A surface that mixes greasy side chains, acidic groups and exposed backbone poses an awkward chemical problem: a binder has to cover the nonpolar parts without leaving polar atoms buried and unpaired. The site here, formed mainly by strands and a helical stretch of a CobW/HypB/UreG nucleotide-binding domain-containing protein, was of that kind, and the binder was a nanobody. Every structure and binding outcome below was computed, and nothing was measured.

Target sequence: MYYKRFSVGGVANVTTLDAGLVSLVEEKVHIDAIFIMTNVWADNVIEGWIGNERVLELTDFIIITNDDLVTNPRTTTQLIEIPINLDIPAGQIFKIGIRCGAAASNILGSYNYTKLP

Starting nanobody: QVQLQESGGGLEQAGDSLRLSCAASGLTSSNYVMGWFRQAPGKEREFVAYIFWRNGYAYYTNSVKGRFTISRDNAKNTVYLQMNSLKPEDTAVYYCARLNSWVGLRKAESYQYWGQGTQVTVSS

The two are predicted to dock like this:
């Protein structure tokens, strides 16, 4: 069981991607999960990409608990698990990222993965 | 392991309501997604709705939005599909499915566990 950290500084109105988790021909990777938090509740979209295909598209409301419905998402200091359970094709990269609205937001966390024989 | 059993299908008239149930067993995590799909004769399974187990967030295909409601009962490990204002076009076998991932939420091929299906028939 392995972890690779990411920290992505988002940019308003565009998608910003991490460098990603690489799957090699000689050592393929299975991604089990993403552990993630965002610094701001801002109606952002969490994206996951393999190559040029977007395989994950989630509103950031899903990773923020319902107990913070008022105005202050800073009470969410813990990482939220996004289960992926996907083999990354050999020679491909899985990249987590954020598509921001008008206000820039950041994500940070880790890829959680295993290496395939 | 994970077993899913749908119930509640039947013959209804247009405009009627019907509630489908999906009892789940063998569940050990709360971080999964449950979905409803349907398959009319000669067609591929189509996405109807999904619900995130952890917080109840739900999403619907456009043709059922406003008429169907997906819900869950945490204590009974059961997912429901409340179908109101039924139309003949809703006639299909309805399948409950589970996805242990948040990837491919609207794609049938992403779901790993399926029930046997329950027939819903809506006549005019």
């Amino acid at each position: 069981m392995y972890y690779k950290r990411f920290s992505v500084g988002g940019v308003a109105n565009v998608t910003t991607l991490d460098a990603g988790l690489v799957s090699l021909v000689e050592e393929k990777v299975h991604i089990d999960a993403i552990f993630i938090m965002t610094n701001v509740w801002a109606d952002n979209v969490i994206e996951g990409w393999i190559g040029n295909e977007r395989v994950l598209e989630l509103t950031d409301f899903i990773i923020i608990t319902n107990d913070d419905l008022v105005t202050n998402p800073r009470t969410t200091t813990q990482l939220i698990e996004i289960p992926i359970n996907l083999d990354i094709p050999a020679g491909q990269i899985f990249k987590i990222g954020i598509r921001c609205g008008a206000a820039a937001s950041n994500i940070l966390g880790s890829y959680n993965y295993t290496k395939l024989p | 392991q994970v077993q899913l059993q749908e119930s509640g299908g039947g013959l209804e008239q247009a405009g009627d309501s019907l509630r489908l149930s999906c009892a789940a067993s063998g569940l050990t995590s709360s971080n999964y997604v449950m979905g409803w799909f349907r398959q009319a004769p000669g067609k591929e399974r189509e996405f109807v709705a999904y619900i995130f187990w952890r917080n109840g967030y739900a999403y619907y295909t456009n043709s059922v939005k406003g008429r169907f409601t997906i819900s869950r009962d945490n204590a009974k490990n059961t997912v429901y599909l409340q179908m109101n204002s039924l139309k003949p076009e809703d006639t299909a076998v309805y399948y409950c499915a589970r996805l242990n991932s948040w990837v491919g939420l609207r794609k049938a091929e992403s779901y790993q566990y399926w029930g046997q299906g329950t027939q819903v028939t809506v006549s005019s």

Numbering is sequential along each chain and follows no antibody scheme. In the starting model, the binder's CDR3 residues N100 to V103 lay along target P83 to N85 and reached target V55 and L58. Its CDR2 residues F52, R54 and Y57 gathered around the target's helical I62, while N31 in CDR1 met target E81 and P83. A script chose the mutations, applying each trial to the best design so far.

Trial 1 made Y57->F in CDR2, and the calculation had no real preference. Either ring rested against target T59 and I62, suggesting that the hydroxyl added little in this pose. Binder N55 picked up a hydrogen bond to the backbone of target I62, but the starting design stayed in place.

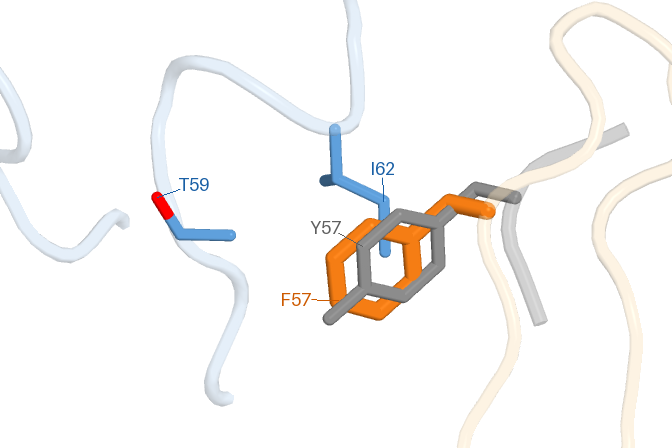
Y57->F beside target T59 and I62, with the old side chain in gray, the new one in orange and target residues in blue. Only one of the repeated predictions is pictured each time, with dashes for its possible hydrogen bonds; only those that persist from model to model count as bonds in the text.

Trial 2, V103->T in CDR3, was a predicted loss. Valine had sat against target V55 and I84, whereas the threonine variant could not be placed reliably. The two side chains have nearly the same shape, so the likely cost was bringing a hydroxyl into a nonpolar contact.

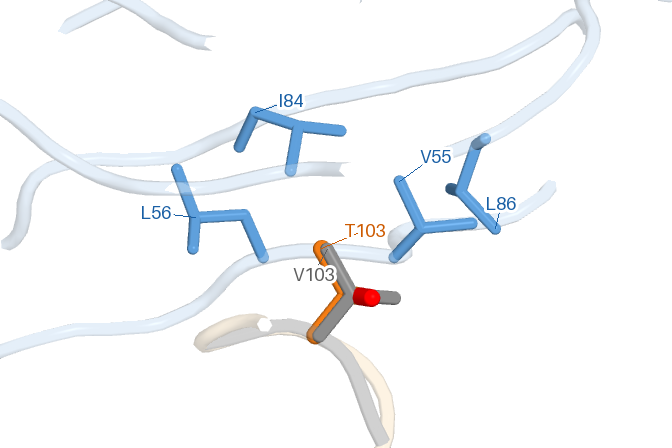
V103->T with target V55, L56, I84 and L86.

Trial 3 combined W102->A and V103->I and was favored by the calculation. Alanine gave up the tryptophan's packing against target L58, I62, I82 and P83 but kept the main-chain hydrogen bond with P83. Isoleucine retained target V55 and I84 and added L56. Elsewhere, binder N31 moved its hydrogen bond from the backbone of target E81 to the side chain, and binder N55 replaced binder R54 in bonding to the backbone of target I62.

The loop may have settled better with its bulk redistributed, although neither mutation could be credited alone. Both were carried forward.

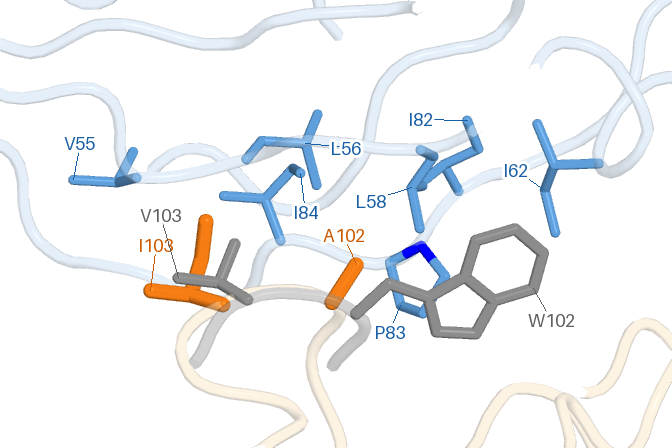
W102->A and V103->I among target V55, L56, L58, I62, I82, P83 and I84.

Trial 4 paired F52->Y with A102->F and was far inferior by the score. Binder F52 had covered target L58 and I62, and A102 had bonded to the backbone of target P83, but the variant yielded no trustworthy arrangement. A hydroxyl near nonpolar residues, renewed bulk at 102, or both could have been responsible.

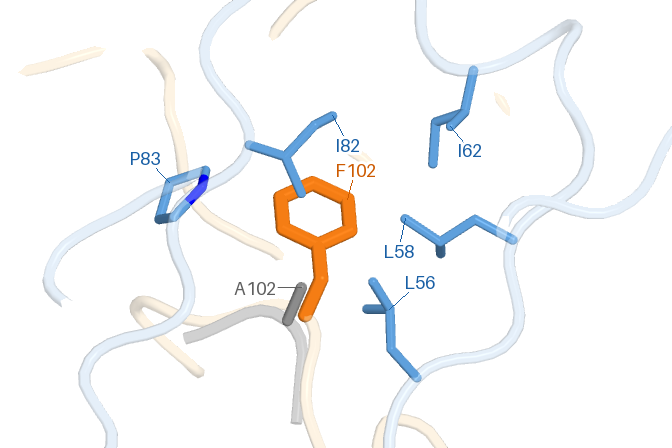
A102->F with target L56, L58, I62, I82 and P83.

Trial 5, S101->D, was predicted to diminish binding sharply. Serine had nestled against target I84 and hydrogen-bonded to its backbone. With aspartate, the model found no dependable pose. A carboxylate cannot donate a hydrogen bond as a hydroxyl can, and it is costly to strip of water, so it probably suited this close approach poorly.

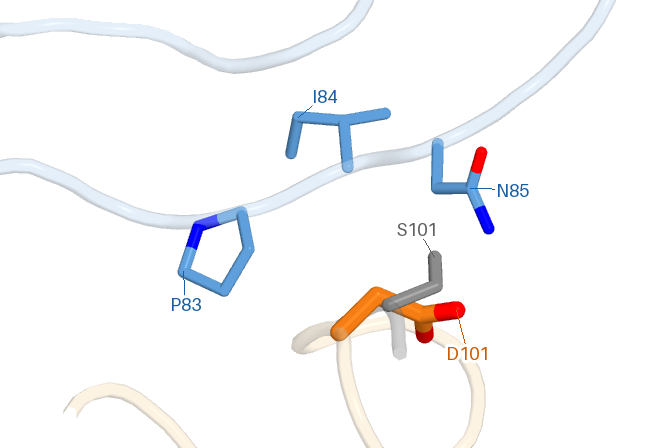
S101->D next to target P83, I84 and N85.

Trial 6 introduced Y57->I and I103->L, leaving the nanobody less likely to bind, by the model. Binder position 57 kept target I62 but exchanged F61 for T65. Leucine at 103 kept target V55, L56 and I84 and also reached L86. Losing the aromatic contact with target F61 may have mattered, as may the altered branching at 103, but the trial did not separate them.

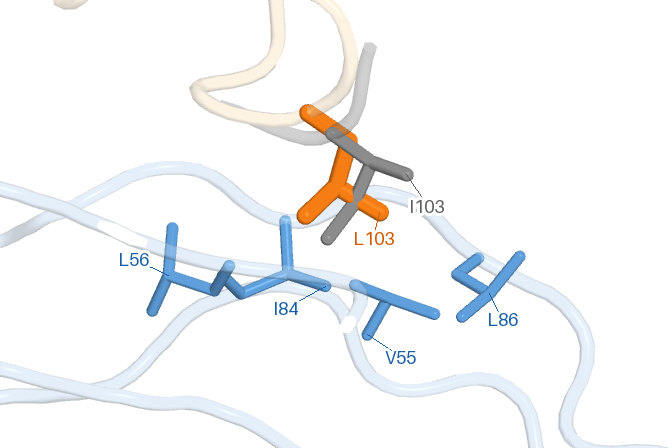
I103->L among target V55, L56, I84 and L86.

Trial 7, G104->M, brought a predicted gain. Glycine had only grazed target V55, while methionine packed against it and formed a backbone-to-backbone hydrogen bond with it. Binder Y57 also gained a hydrogen bond to the backbone of target T59, and binder R106 a salt bridge to target E57. Glycine has the same backbone groups, so the side chain plausibly helped by steadying the loop against the target strand while adding nonpolar contact. This became the best design so far.

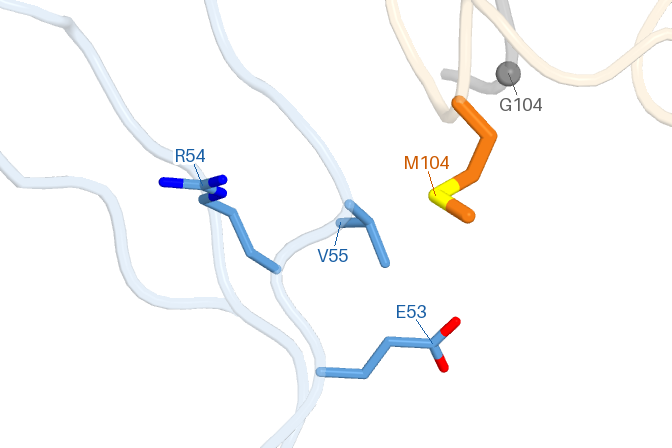
G104->M alongside target E53, R54 and V55.

Trial 8 tried L105->I, which came out about level by the score. Leucine had only brushed target L58, and isoleucine made no lasting contact. Binder I103 gained target L86, while binder Y57 lost its bond to the backbone of target T59. Position 105 appeared peripheral, and leucine was kept.

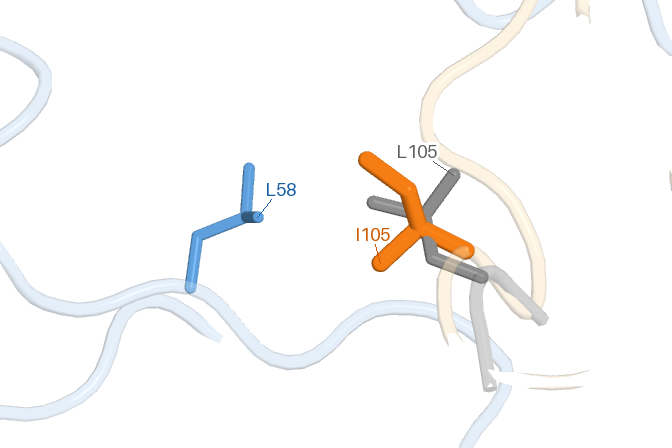
L105->I near target L58.

Trial 9, K107->R, left predicted binding essentially unchanged. Lysine had no consistent partner, whereas arginine formed a salt bridge with target E53. Exposed ion pairs often do little more than repay the cost of displacing water and ordering a long side chain, which may have been the case here. The mutation was not adopted.

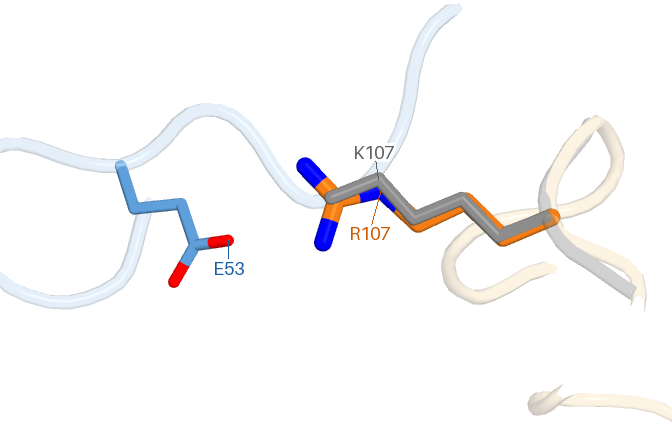
K107->R with target E53.

Trial 10 made N31->H and Y57->R together and was strongly disfavored by the calculation. Histidine lost the asparagine's hydrogen bond to target E81 and its contact with P83. Arginine still touched target F61 but gave up the tyrosine's packing against I62 and hydrogen bonds to T59.

The salt bridges from binder R54 and R106 to target E81 and E57, respectively, also vanished, as did binder N55's bond to target I62. New contacts from binder Y32, R54 and Y59 apparently did not compensate. The interface seemed to have shifted broadly, and either mutation could have driven that.

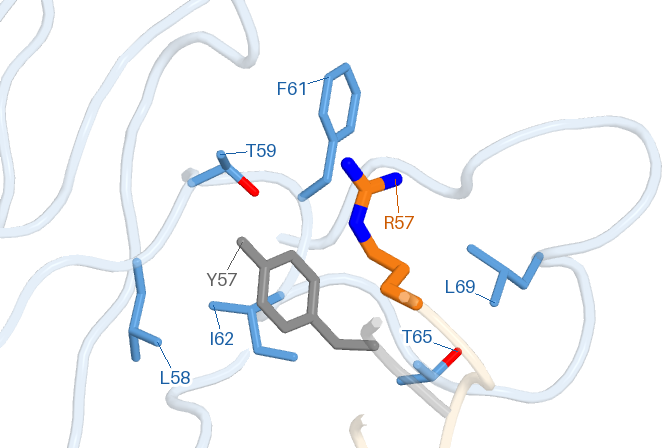
Y57->R with target L58, T59, F61, I62, T65 and L69.

Trial 11, L105->N, was neutral in the calculation. Asparagine skimmed target L58 just as leucine had. Since both a polar residue and the earlier isoleucine were tolerated, this side chain probably contributed little to the interface. Leucine again stayed.

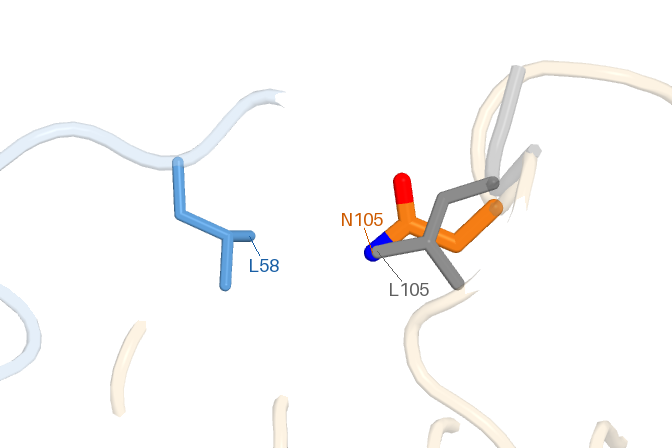
L105->N near target L58.

Trial 12 tested M104->L, with neither a predicted gain nor a loss. Leucine reproduced both the packing and the main-chain hydrogen bond with target V55. That suggested the earlier benefit did not depend on methionine's sulfur or extra reach. The best design so far kept M104.

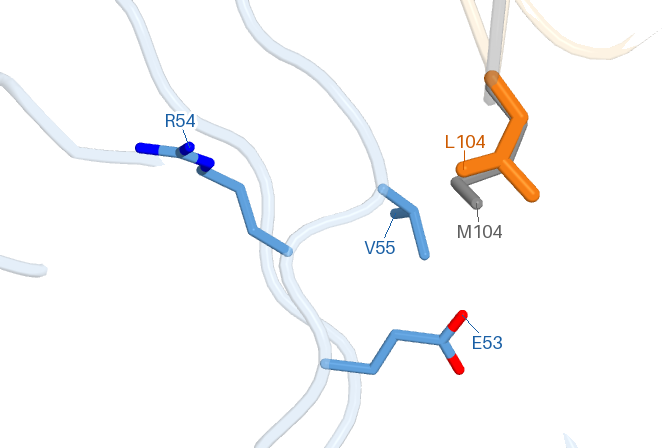
M104->L alongside target E53, R54 and V55.

Trial 13, A102->K, made the nanobody much less likely to bind, by the model. Alanine had paired its backbone with target P83, but the lysine variant had no reliable placement. Lysine would probably have pushed a charge among target L56, L58 and I82, whose side chains offer nothing to balance it.

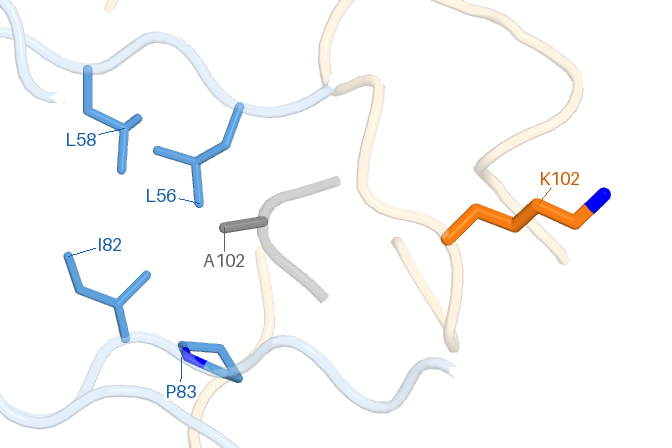
A102->K, with the variant laid onto the earlier design's pose, beside target L56, L58, I82 and P83.

Trial 14 made N100->Q, and the predicted loss was large. The backbone hydrogen bond between this position and target N85 survived. Farther off, binder Y57 traded its hydrogen bonds to target T59 for simple packing. The local contacts did not explain why an extra methylene cost so much.

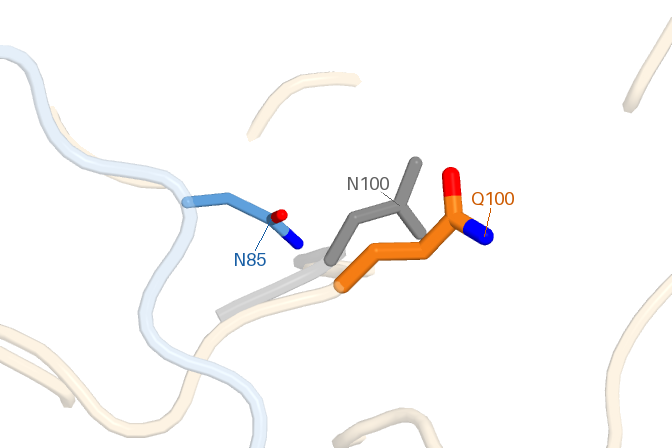
N100->Q next to target N85.

Trial 15, N31->I, was heavily disfavored by the calculation. Asparagine had hydrogen-bonded to target E81 and leaned on P83, while isoleucine held no stable contact and binder Y32 met P83 instead. Binder R54 lost its salt bridge to target E81, and binder N55 and Y57 lost their bonds to the target backbone. This single mutation suggested that a small polar residue in CDR1 helped position CDR2 as well, consistent with the disruption in trial 10.

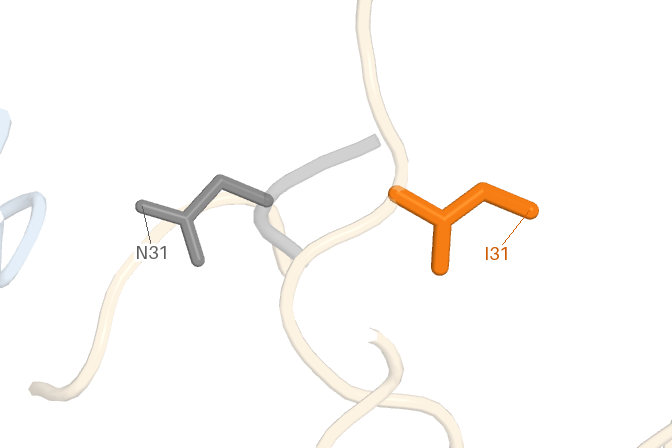
N31->I, with the old binder laid onto the new pose and no target residue close enough to be drawn.

Trial 16, A102->Y, was inferior by the score. Tyrosine kept the main-chain bond with target P83 and added packing against target L58, I82 and P83. However, binder N31 and R54 lost their polar links to target E81, and binder N55 lost its bond to target I62. A ring could evidently fit here, as tryptophan had, but seemingly at the expense of the neighboring loops.

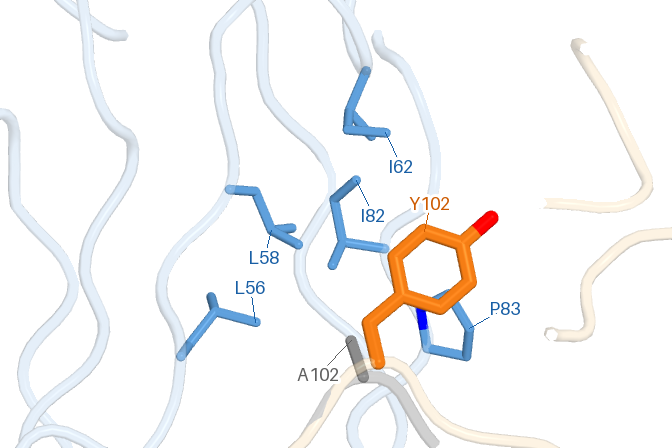
A102->Y among target L56, L58, I62, I82 and P83.

Trial 17 combined S101->G with R106->Y and was predicted to diminish binding greatly. It removed both the serine hydroxyl beside the backbone of target I84 and the charge that had paired with target E57, and no convincing pose emerged. Glycine may also have loosened the loop, but the loss could not be assigned to either mutation.

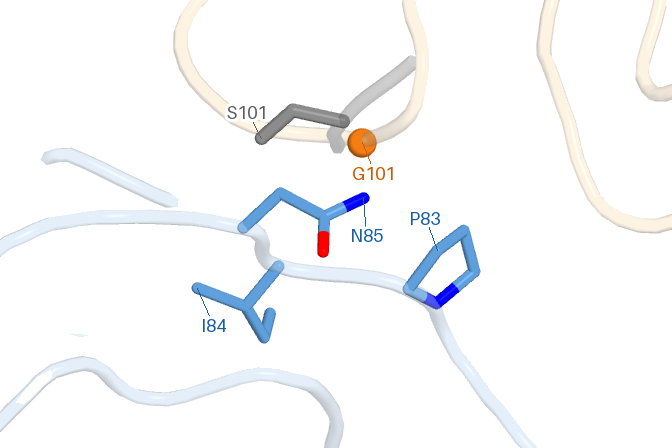
S101->G next to target P83, I84 and N85.

Trial 18, N55->Y in CDR2, was predicted to boost binding. Asparagine had offered a hydrogen bond to the backbone of target I62. Tyrosine instead lay across target I62, I80 and E81 and bonded to the backbone of E81. Binder N31 switched back to that residue's backbone too, and binder A102 gained contact with target L56. The ring probably helped by spanning the helix and a nearby strand while still satisfying a polar group. The mutation was kept.

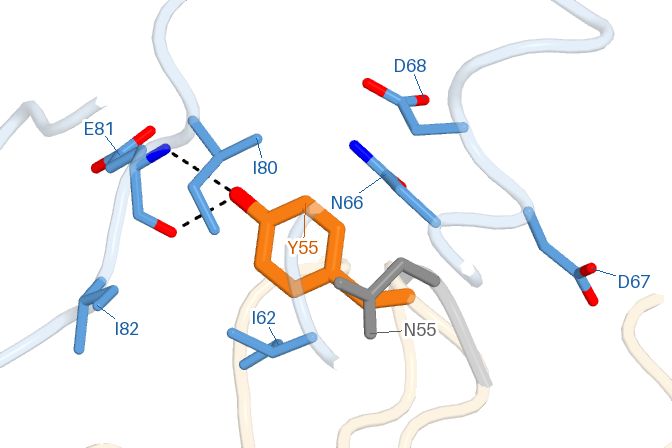
N55->Y with target I62, N66, D67, D68, I80, E81 and I82.

The best design overall came from trial 18 and carried N55->Y, W102->A, V103->I and G104->M. It was far superior to the start by the score, and its interface was predicted with confidence.

Final nanobody: QVQLQESGGGLEQAGDSLRLSCAASGLTSSNYVMGWFRQAPGKEREFVAYIFWRYGYAYYTNSVKGRFTISRDNAKNTVYLQMNSLKPEDTAVYYCARLNSAIMLRKAESYQYWGQGTQVTVSS

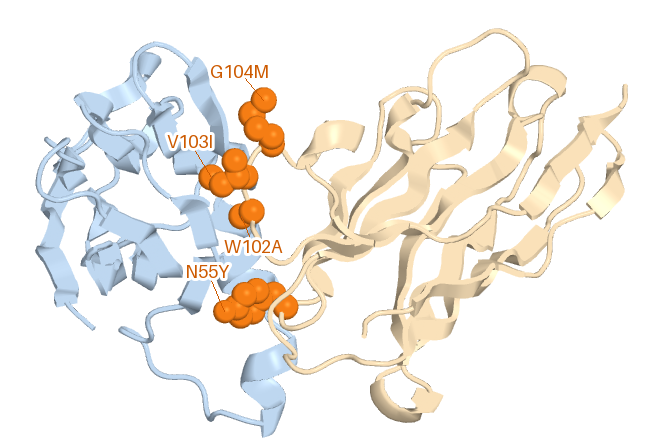
The whole final complex, with the target in pale blue, the binder in pale orange and side chains that differ from the start as orange spheres.

For this target, the predictions favored a CDR3 that hydrogen-bonded along target P83 to N85 and to V55, with well-fitted side chains around those bonds. In the binder, that meant asparagine at 100, serine at 101, a small alanine at 102 together with a nonpolar isoleucine at 103, and methionine or leucine at 104. In CDR2, the favored design placed aromatic rings at 52, 55 and 57 around target I62, with the tyrosines also bonding to target E81 and T59. Binder N31 and R54 supplied polar partners for target E81, and binder R106 paired with target E57, though neither arginine was tested alone. Binder positions 105 and 107 were indifferent to the substitutions tried.

The predictions argued against aspartate at binder position 101, lysine or a bulky ring at 102, a hydroxyl at 103, a longer amide at 100 and a greasy replacement for N31. Extra contacts were not enough by themselves: added bulk was favored where it covered nonpolar target surface and left the surrounding polar network largely intact.